Interviewer: The target is TmcE, from Actinomycetes, possibly just one domain of it. Its sequence is: MFETLKEVLVDKLEADPEEITPEATVEDAGLDSLSIVELSIILEKDHAIAITDDELLAAPTIGDMARLMEERNAAL

The starting binder is a nanobody, and both chains are numbered sequentially as shown: QVQLQESGGGLVQAGGSLRLSCAASGSFSHILITDWDRQAPGKQRELVATIYRKGGTEYADSVKGRFTISRDNAKNTVYLQMNSLKPEDTAVYYCNALILMEDGRRVSYWGQGTQVTVSS

Predicted starting complex, target first:
């Protein structure tokens, strides 16, 4: 899920690809809370993964967001 | 309360150009994702183009290279520039915007649509 998440962040949300690592925060990648709202919608519409922006913001790192995506995808 | 108003549709000959506008009005905090969709008679609604809040764009393959989505934040207006129009582009075009309301709710709004007709 990490590579899927990275592709969305870079291609649709204007994140810096060099700053996206599993240990990075959303701030490290040049994203803000509104970008995370958009991310939540993209994940549901395009990837059938239901995660709220609040849950994404609660994740400490981008790697943790990817793990949350894996958990929600598997729970279907 | 938010309203989206499309304009700029009409009749044009093949090879011609039109620019559609989607103006947002009302009380809201931010416009987030905005889509242009289209629906031809007897067909399913098709996503045409998307613009994200920071300016990232995405296009359907059928319009890539001919259509450009853009935004004027001062006017709360999203545009669809349509060049090299073909008869198969004939449809009602709808804008859809995800709006962040001042109280934090996220609400999706649709316009009423604007007709584009491309004659051969």
């Amino acid at each position: 899920m990490f590579e899927t998440l990275k592709e969305v962040l870079v291609d649709k949300l204007e994140a810096d690809p060099e700053e996206i690592t599993p240990e990075a925060t959303v701030e490290d990648a040049g994203l803000d809370s509104l970008s995370i709202v958009e991310l939540s919608i993209i994940l549901e519409k395009d990837h059938a993964i239901a995660i709220t922006d609040d849950e994404l913001l609660a994740a400490p790192t981008i790697g943790d967001m990817a793990r949350l995506m894996e958990e929600r995808n598997a729970a279907l | 309360q938010v309203q989206l108003q499309e304009s700029g549709g009409g009749l044009v000959q093949a090879g011609g150009s039109l620019r559609l506008s989607c103006a947002a009005s009302g009380s809201f905090s931010h416009i987030l994702i905005t889509d242009w969709d289209r629906q031809a008679p007897g067909k399913q609604r098709e996503l045409v183009a998307t613009i994200y809040r920071k300016g990232g764009t995405e296009y359907a393959d059928s319009v890539k290279g001919r259509f450009t989505i853009s935004r004027d934040n001062a006017k709360n207006t999203v545009y669809l520039q349509m060049n090299s129009l073909k008869p198969e582009d004939t449809a009602v075009y709808y804008c859809n915007a995800l709006i962040l309301m001042e109280d934090g709710r996220r609400v999706s709004y649709w316009g009423q649509g604007t007709q584009v007709t491309v004659s051969s």

Where does it sit?

Designer: On a mostly helical patch, where the target's hydrophobic L34, V37, I41 and I42 lie among acidic E14, D32, E38 and D53 and basic K12 and K45. All structures and binding outcomes here are computed, not measured. Each trial is compared with the best design so far, the template.

Interviewer: True or false: G56A, in CDR2, weakens predicted binding.

Designer: False, it strengthens it, and A56 enters the template. The backbone keeps its hydrogen bond to the target's E14, while the new methyl group rests against K12. That extra packing may explain the gain, although the binder's I33 loses contact with E38 and I41.

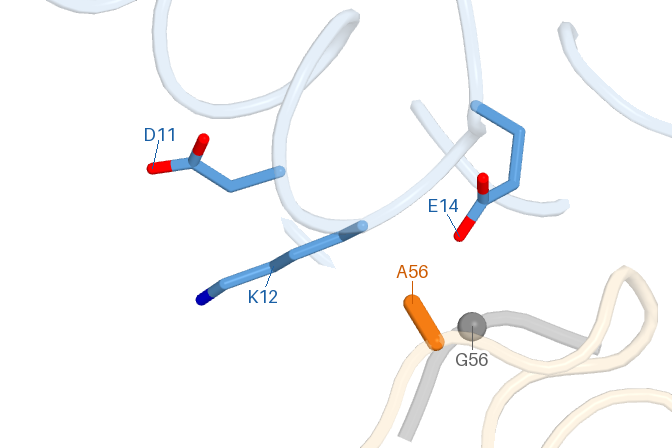
G56A near the target's D11, K12 and E14, with old side chains gray, new ones orange and target residues blue in all close-ups. Only one of the repeated predictions is pictured each time, with dashes for its possible hydrogen bonds; a bond that most other predictions lack is treated as absent in the text.

Interviewer: Judge the K54W variant, also in CDR2: does modelled binding drop?

Designer: Yes, sharply, so K54 stays. The lysine lies against the target's E14 and hydrogen bonds to the backbone of G30. With tryptophan, no reliable pose emerges. A bulky, uncharged ring probably makes a poor substitute for a flexible cation beside this acidic loop.

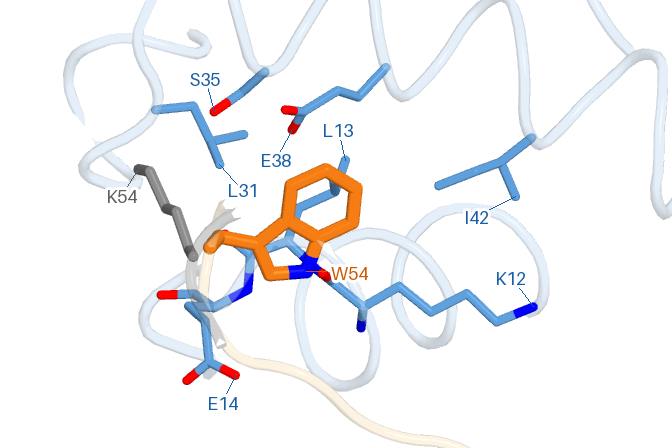
K54W laid onto the template's pose, near the target's K12, L13, E14 and L31.

Interviewer: If you tried R106I in CDR3, what would you anticipate?

Designer: Essentially no change in predicted binding, and the template keeps arginine. R106 touches the target's V37 and forms a salt bridge with D53. Isoleucine gives up the bridge but contacts both V37 and I41, so hydrophobic packing may compensate for the lost charge pair.

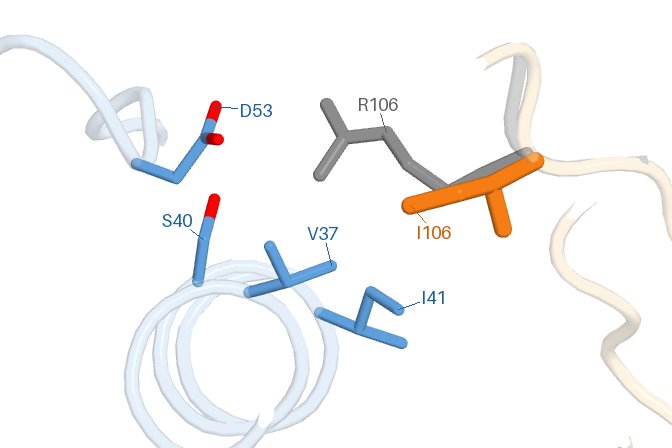
R106I beside the target's V37, S40, I41 and D53.

Interviewer: What does Y52G, in CDR2, do to binding?

Designer: It weakens predicted binding greatly and is dropped. The tyrosine lies against the target's K12 and I42, and with glycine the complex has no dependable arrangement. Removing the ring likely leaves a gap and may also loosen the loop.

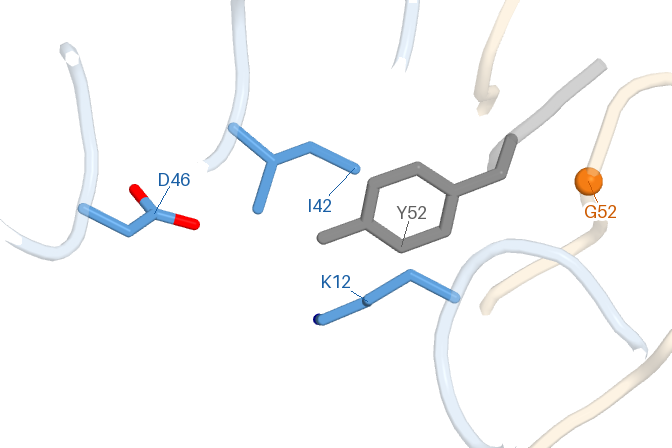
Y52G near the target's K12, I42 and D46.

Interviewer: Should I prioritize L32K, in CDR1, when choosing binders to make?

Designer: No, expected binding falls steeply. The binder's L32 sits against the target's E38, so a lysine might seem a natural partner, yet the variant finds no convincing pose. Hydrophobic L34, V37 and I41 are also nearby, and placing a charge among them may be costly.

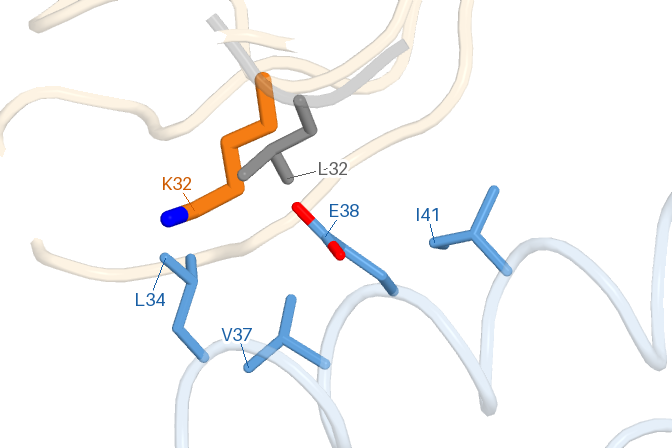
L32K among the target's L34, V37, E38 and I41.

Interviewer: True or false: L100Y and R106K together, both in CDR3, weaken predicted binding.

Designer: False, the pair strengthens it, and both join the template. L100 only grazes the target's L34, whereas tyrosine covers L34 and V37. K106 preserves arginine's V37 contact and D53 salt bridge, and the binder's R53 regains a backbone hydrogen bond to E38. Broader hydrophobic coverage could help, but this trial cannot separate the two edits.

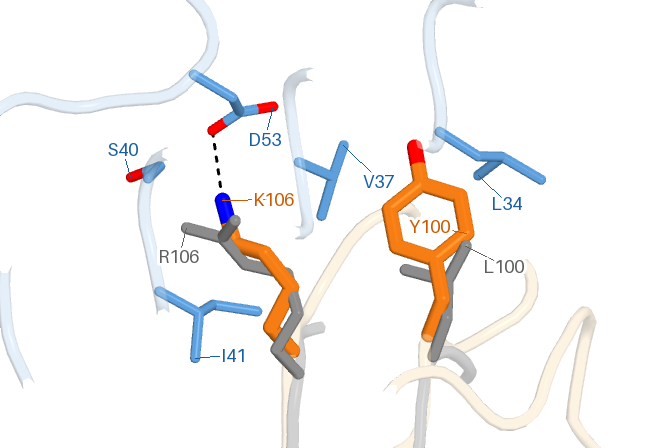
L100Y and R106K by the target's L34, V37, S40, I41 and D53.

Interviewer: Judge the L32R variant: does predicted binding drop?

Designer: Yes, by a wide margin, and leucine stays. Its contact with the target's E38 gives way to a complex that cannot be placed with confidence. Like lysine, arginine is long and charged, which suggests this spot prefers a compact nonpolar side chain despite the neighboring acid.

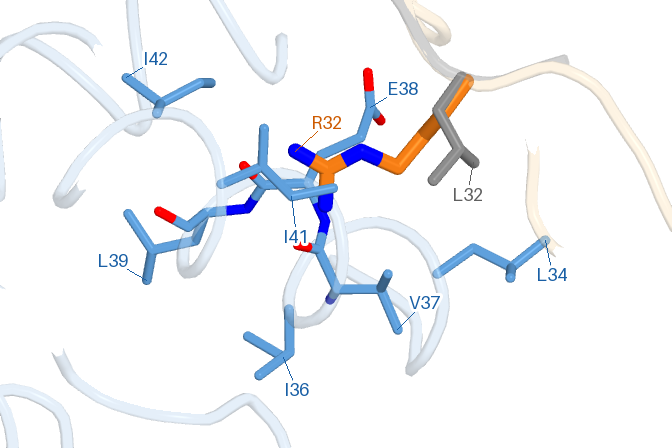
L32R laid onto the template's pose, near the target's L34, V37, E38 and I41.

Interviewer: If you tried L98Y in CDR3, what outcome would you expect?

Designer: An improvement in modelled binding, so Y98 is carried forward. Leucine touches the target's I41, and tyrosine extends that contact to K45. Elsewhere, the binder's I33 reaches I42 and K106 hydrogen bonds to S40, while E58 loses its salt bridge with K12. The gain could come from the ring or from these wider adjustments.

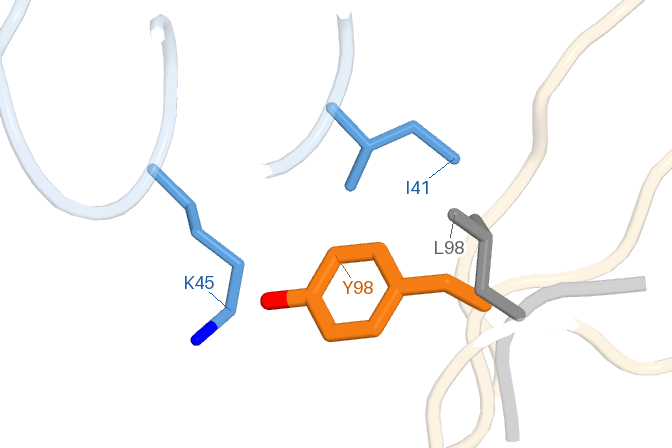
L98Y next to the target's I41 and K45.

Interviewer: What does Y98I do to binding?

Designer: Nothing notable in the prediction, so tyrosine remains. Isoleucine holds on to the target's I41 but not K45, and the salt bridge from the binder's E58 to K12 returns. The ring's reach to K45 therefore looks dispensable, and the contacts don't clearly explain why leucine fares worse than tyrosine while isoleucine keeps pace.

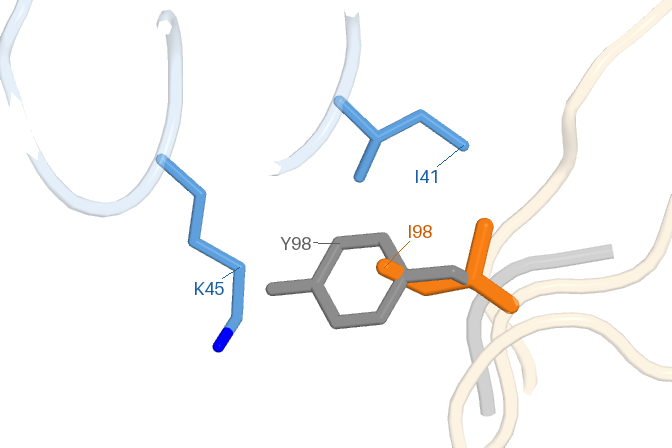
Y98I with the target's I41 and K45.

Interviewer: Should I prioritize Y52E?

Designer: No, predicted binding falls a long way. Glutamate still touches the target's K12 but loses tyrosine's contact with I42, and the hydrogen bond from the binder's K54 to G30 disappears. It also brings negative charge near the target's E38 and D46, which probably adds to the cost of losing the ring.

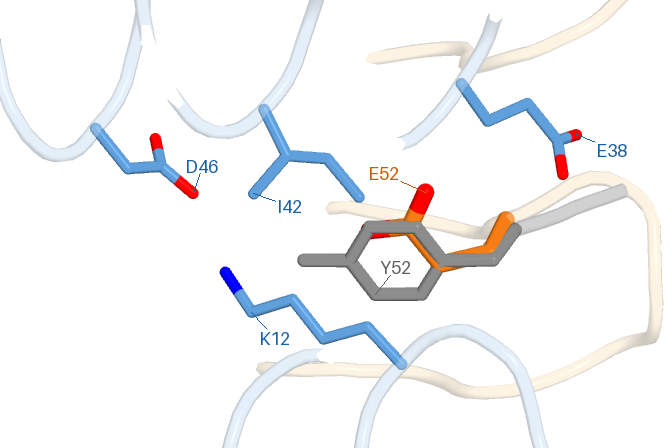
Y52E among the target's K12, E38, I42 and D46.

Interviewer: True or false: Y52W weakens modelled binding.

Designer: True, though less severely than glycine or glutamate, and Y52 stays. Tryptophan keeps the contacts with the target's K12 and I42, but the binder's I33 loses E38 and I42, and E58 loses K12. The larger ring may do part of tyrosine's job while disturbing its neighbors.

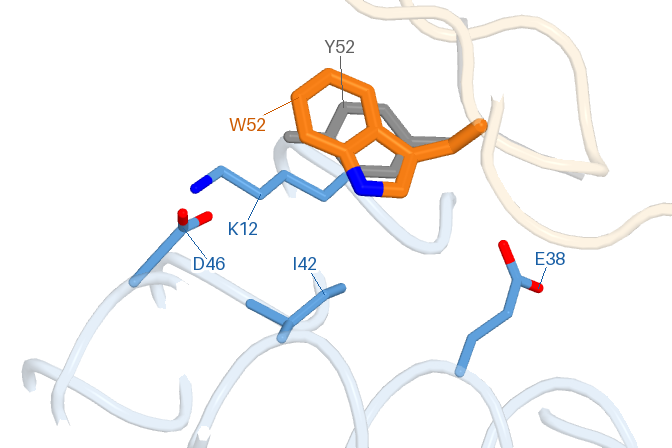
Y52W beside the target's K12, E38, I42 and D46.

Interviewer: Judge the R53G variant, in CDR2: does expected binding drop?

Designer: Yes, it drops, so arginine is retained. R53 forms salt bridges with the target's D32 and E38, hydrogen bonds to S35 and leans on L34. Glycine keeps only the backbone hydrogen bond to E38. The binder's K54 picks up a salt bridge with D32, which may cushion the loss, but lets go of G30.

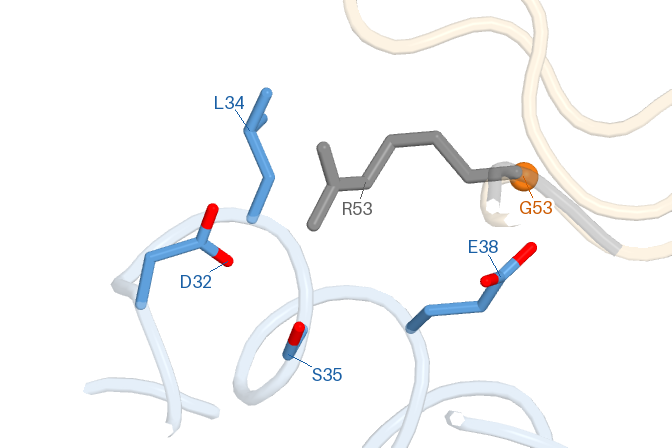
R53G near the target's D32, L34, S35 and E38.

Interviewer: If you tried Y100K, what would you anticipate?

Designer: Essentially unchanged predicted binding, and the template keeps Y100. Tyrosine covers the target's L34 and V37, while lysine merely brushes L34. The contacts don't explain why this costs nothing, and it cautions against crediting the ring for the earlier paired gain.

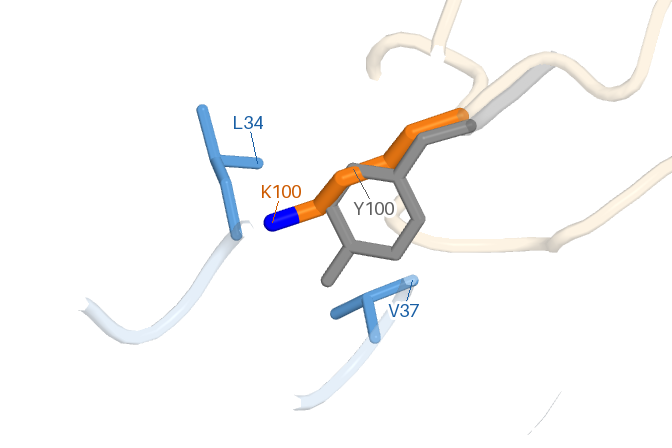
Y100K by the target's L34 and V37.

Interviewer: What do L32R and Y98F together do to binding?

Designer: They weaken predicted binding greatly, and neither is kept. F98 touches the target's I41 and K45 just as tyrosine does. R32, however, gives up leucine's contact, now with V37, and finds no stable partner, while the binder's H30 and K54 lose their contacts too. Since L32R alone is so damaging on an earlier template, it is the likelier cause, but Y98F is never tested separately.

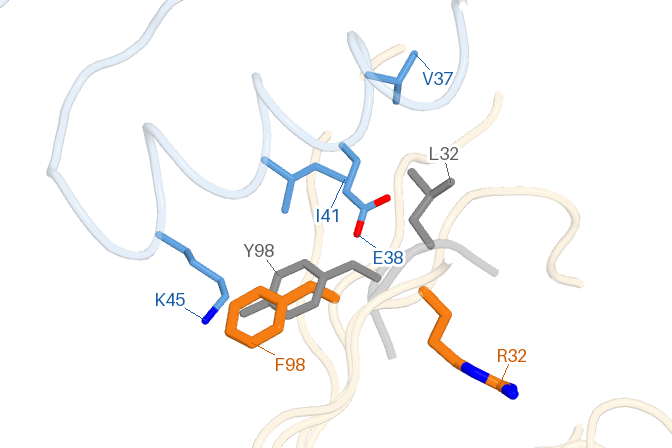
L32R and Y98F near the target's V37, E38, I41 and K45.

Interviewer: Should I prioritize Y100F?

Designer: There's no particular reason to, since computed binding holds steady, and tyrosine stays. Phenylalanine covers the same target residues, L34 and V37, so the hydroxyl appears to add little. Together with the lysine result, that suggests a tolerant position.

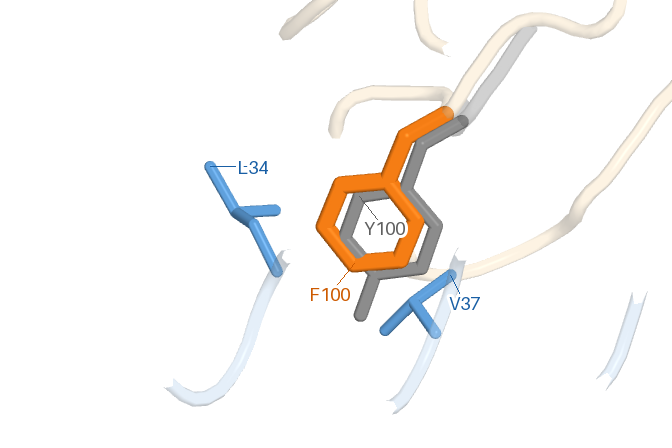
Y100F against the target's L34 and V37.

Interviewer: True or false: K54N weakens predicted binding.

Designer: True, and by a lot, so it is set aside. Asparagine touches the target's L13 and E14 and hydrogen bonds to the backbones of K12 and L13. But lysine's bond to G30 is gone, as is the one from the binder's A56 to E14. Tryptophan and asparagine both remove the positive charge, so charge and reach may matter more here than added contacts.

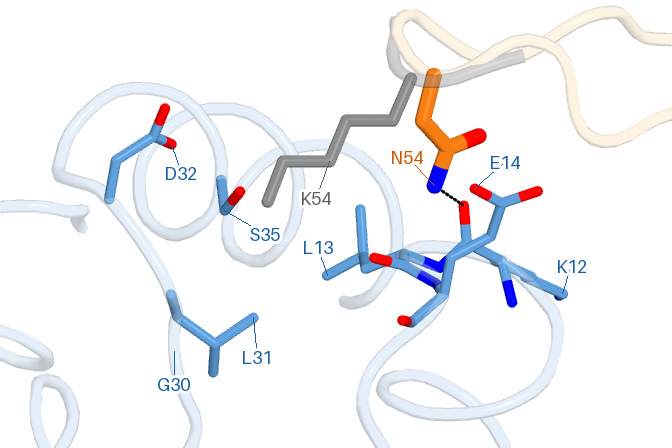
K54N near the target's K12, L13, E14, G30 and D32.

Interviewer: Judge the G55V variant, in CDR2: does modelled binding drop?

Designer: Yes, it declines, and glycine stays. G55 hardly reaches the target's E14, and valine makes no lasting contact. Yet the binder's R53 loses its salt bridge with E38, and A56 loses its backbone bond to E14. Glycine may permit a loop shape that branched valine resists, displacing the residues around it.

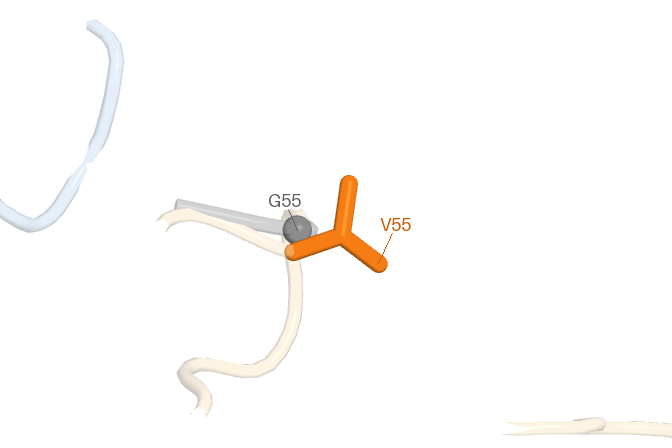
G55V, with no target residue close enough to be drawn.

Interviewer: Which design comes out best overall?

Designer: The template carrying G56A, L98Y, L100Y and R106K. Its predicted binding is far better than the starting binder's, and its interface is modelled with confidence. Its sequence is: QVQLQESGGGLVQAGGSLRLSCAASGSFSHILITDWDRQAPGKQRELVATIYRKGATEYADSVKGRFTISRDNAKNTVYLQMNSLKPEDTAVYYCNAYIYMEDGRKVSYWGQGTQVTVSS

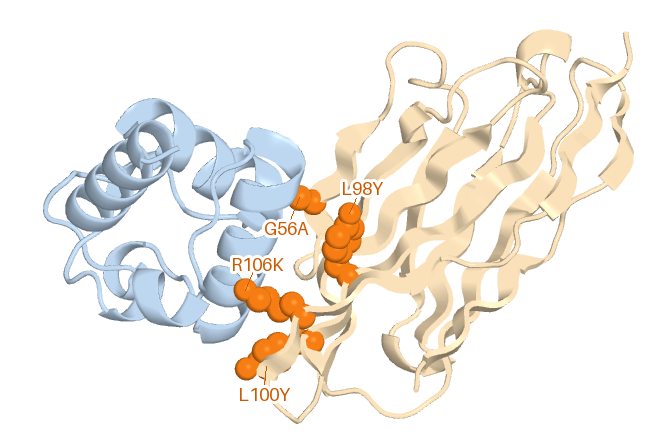
The whole final complex, with the target pale blue, the binder pale orange and side chains that differ from the start as orange spheres.

Interviewer: So what does this target want from a binder?

Designer: The predictions favor a closely fitted CDR2: tyrosine at 52 against the target's K12 and I42, arginine at 53 between D32 and E38, and lysine at 54 beside E14 and G30. Glycine at 55 appears to support that loop, and alanine at 56 adds a small contact with K12.

In CDR1, they favor leucine at 32 against the target's V37. The binder's H30 and I33 also meet the hydrophobic patch, and D35 pairs with K45, though none of those is varied. CDR3 is more forgiving. Tyrosine or isoleucine serves at 98 over I41, and tyrosine, phenylalanine or lysine at 100. Position 106 carries lysine paired with D53, though isoleucine matches arginine on an earlier template.

They argue against a positive charge at 32, against glycine, glutamate or tryptophan at 52, against stripping the side chain from 53, against uncharged replacements at 54, and against valine at 55. Although the site is rich in acids, the predictions favor positive charge where it can reach them, and nonpolar packing across the patch between them.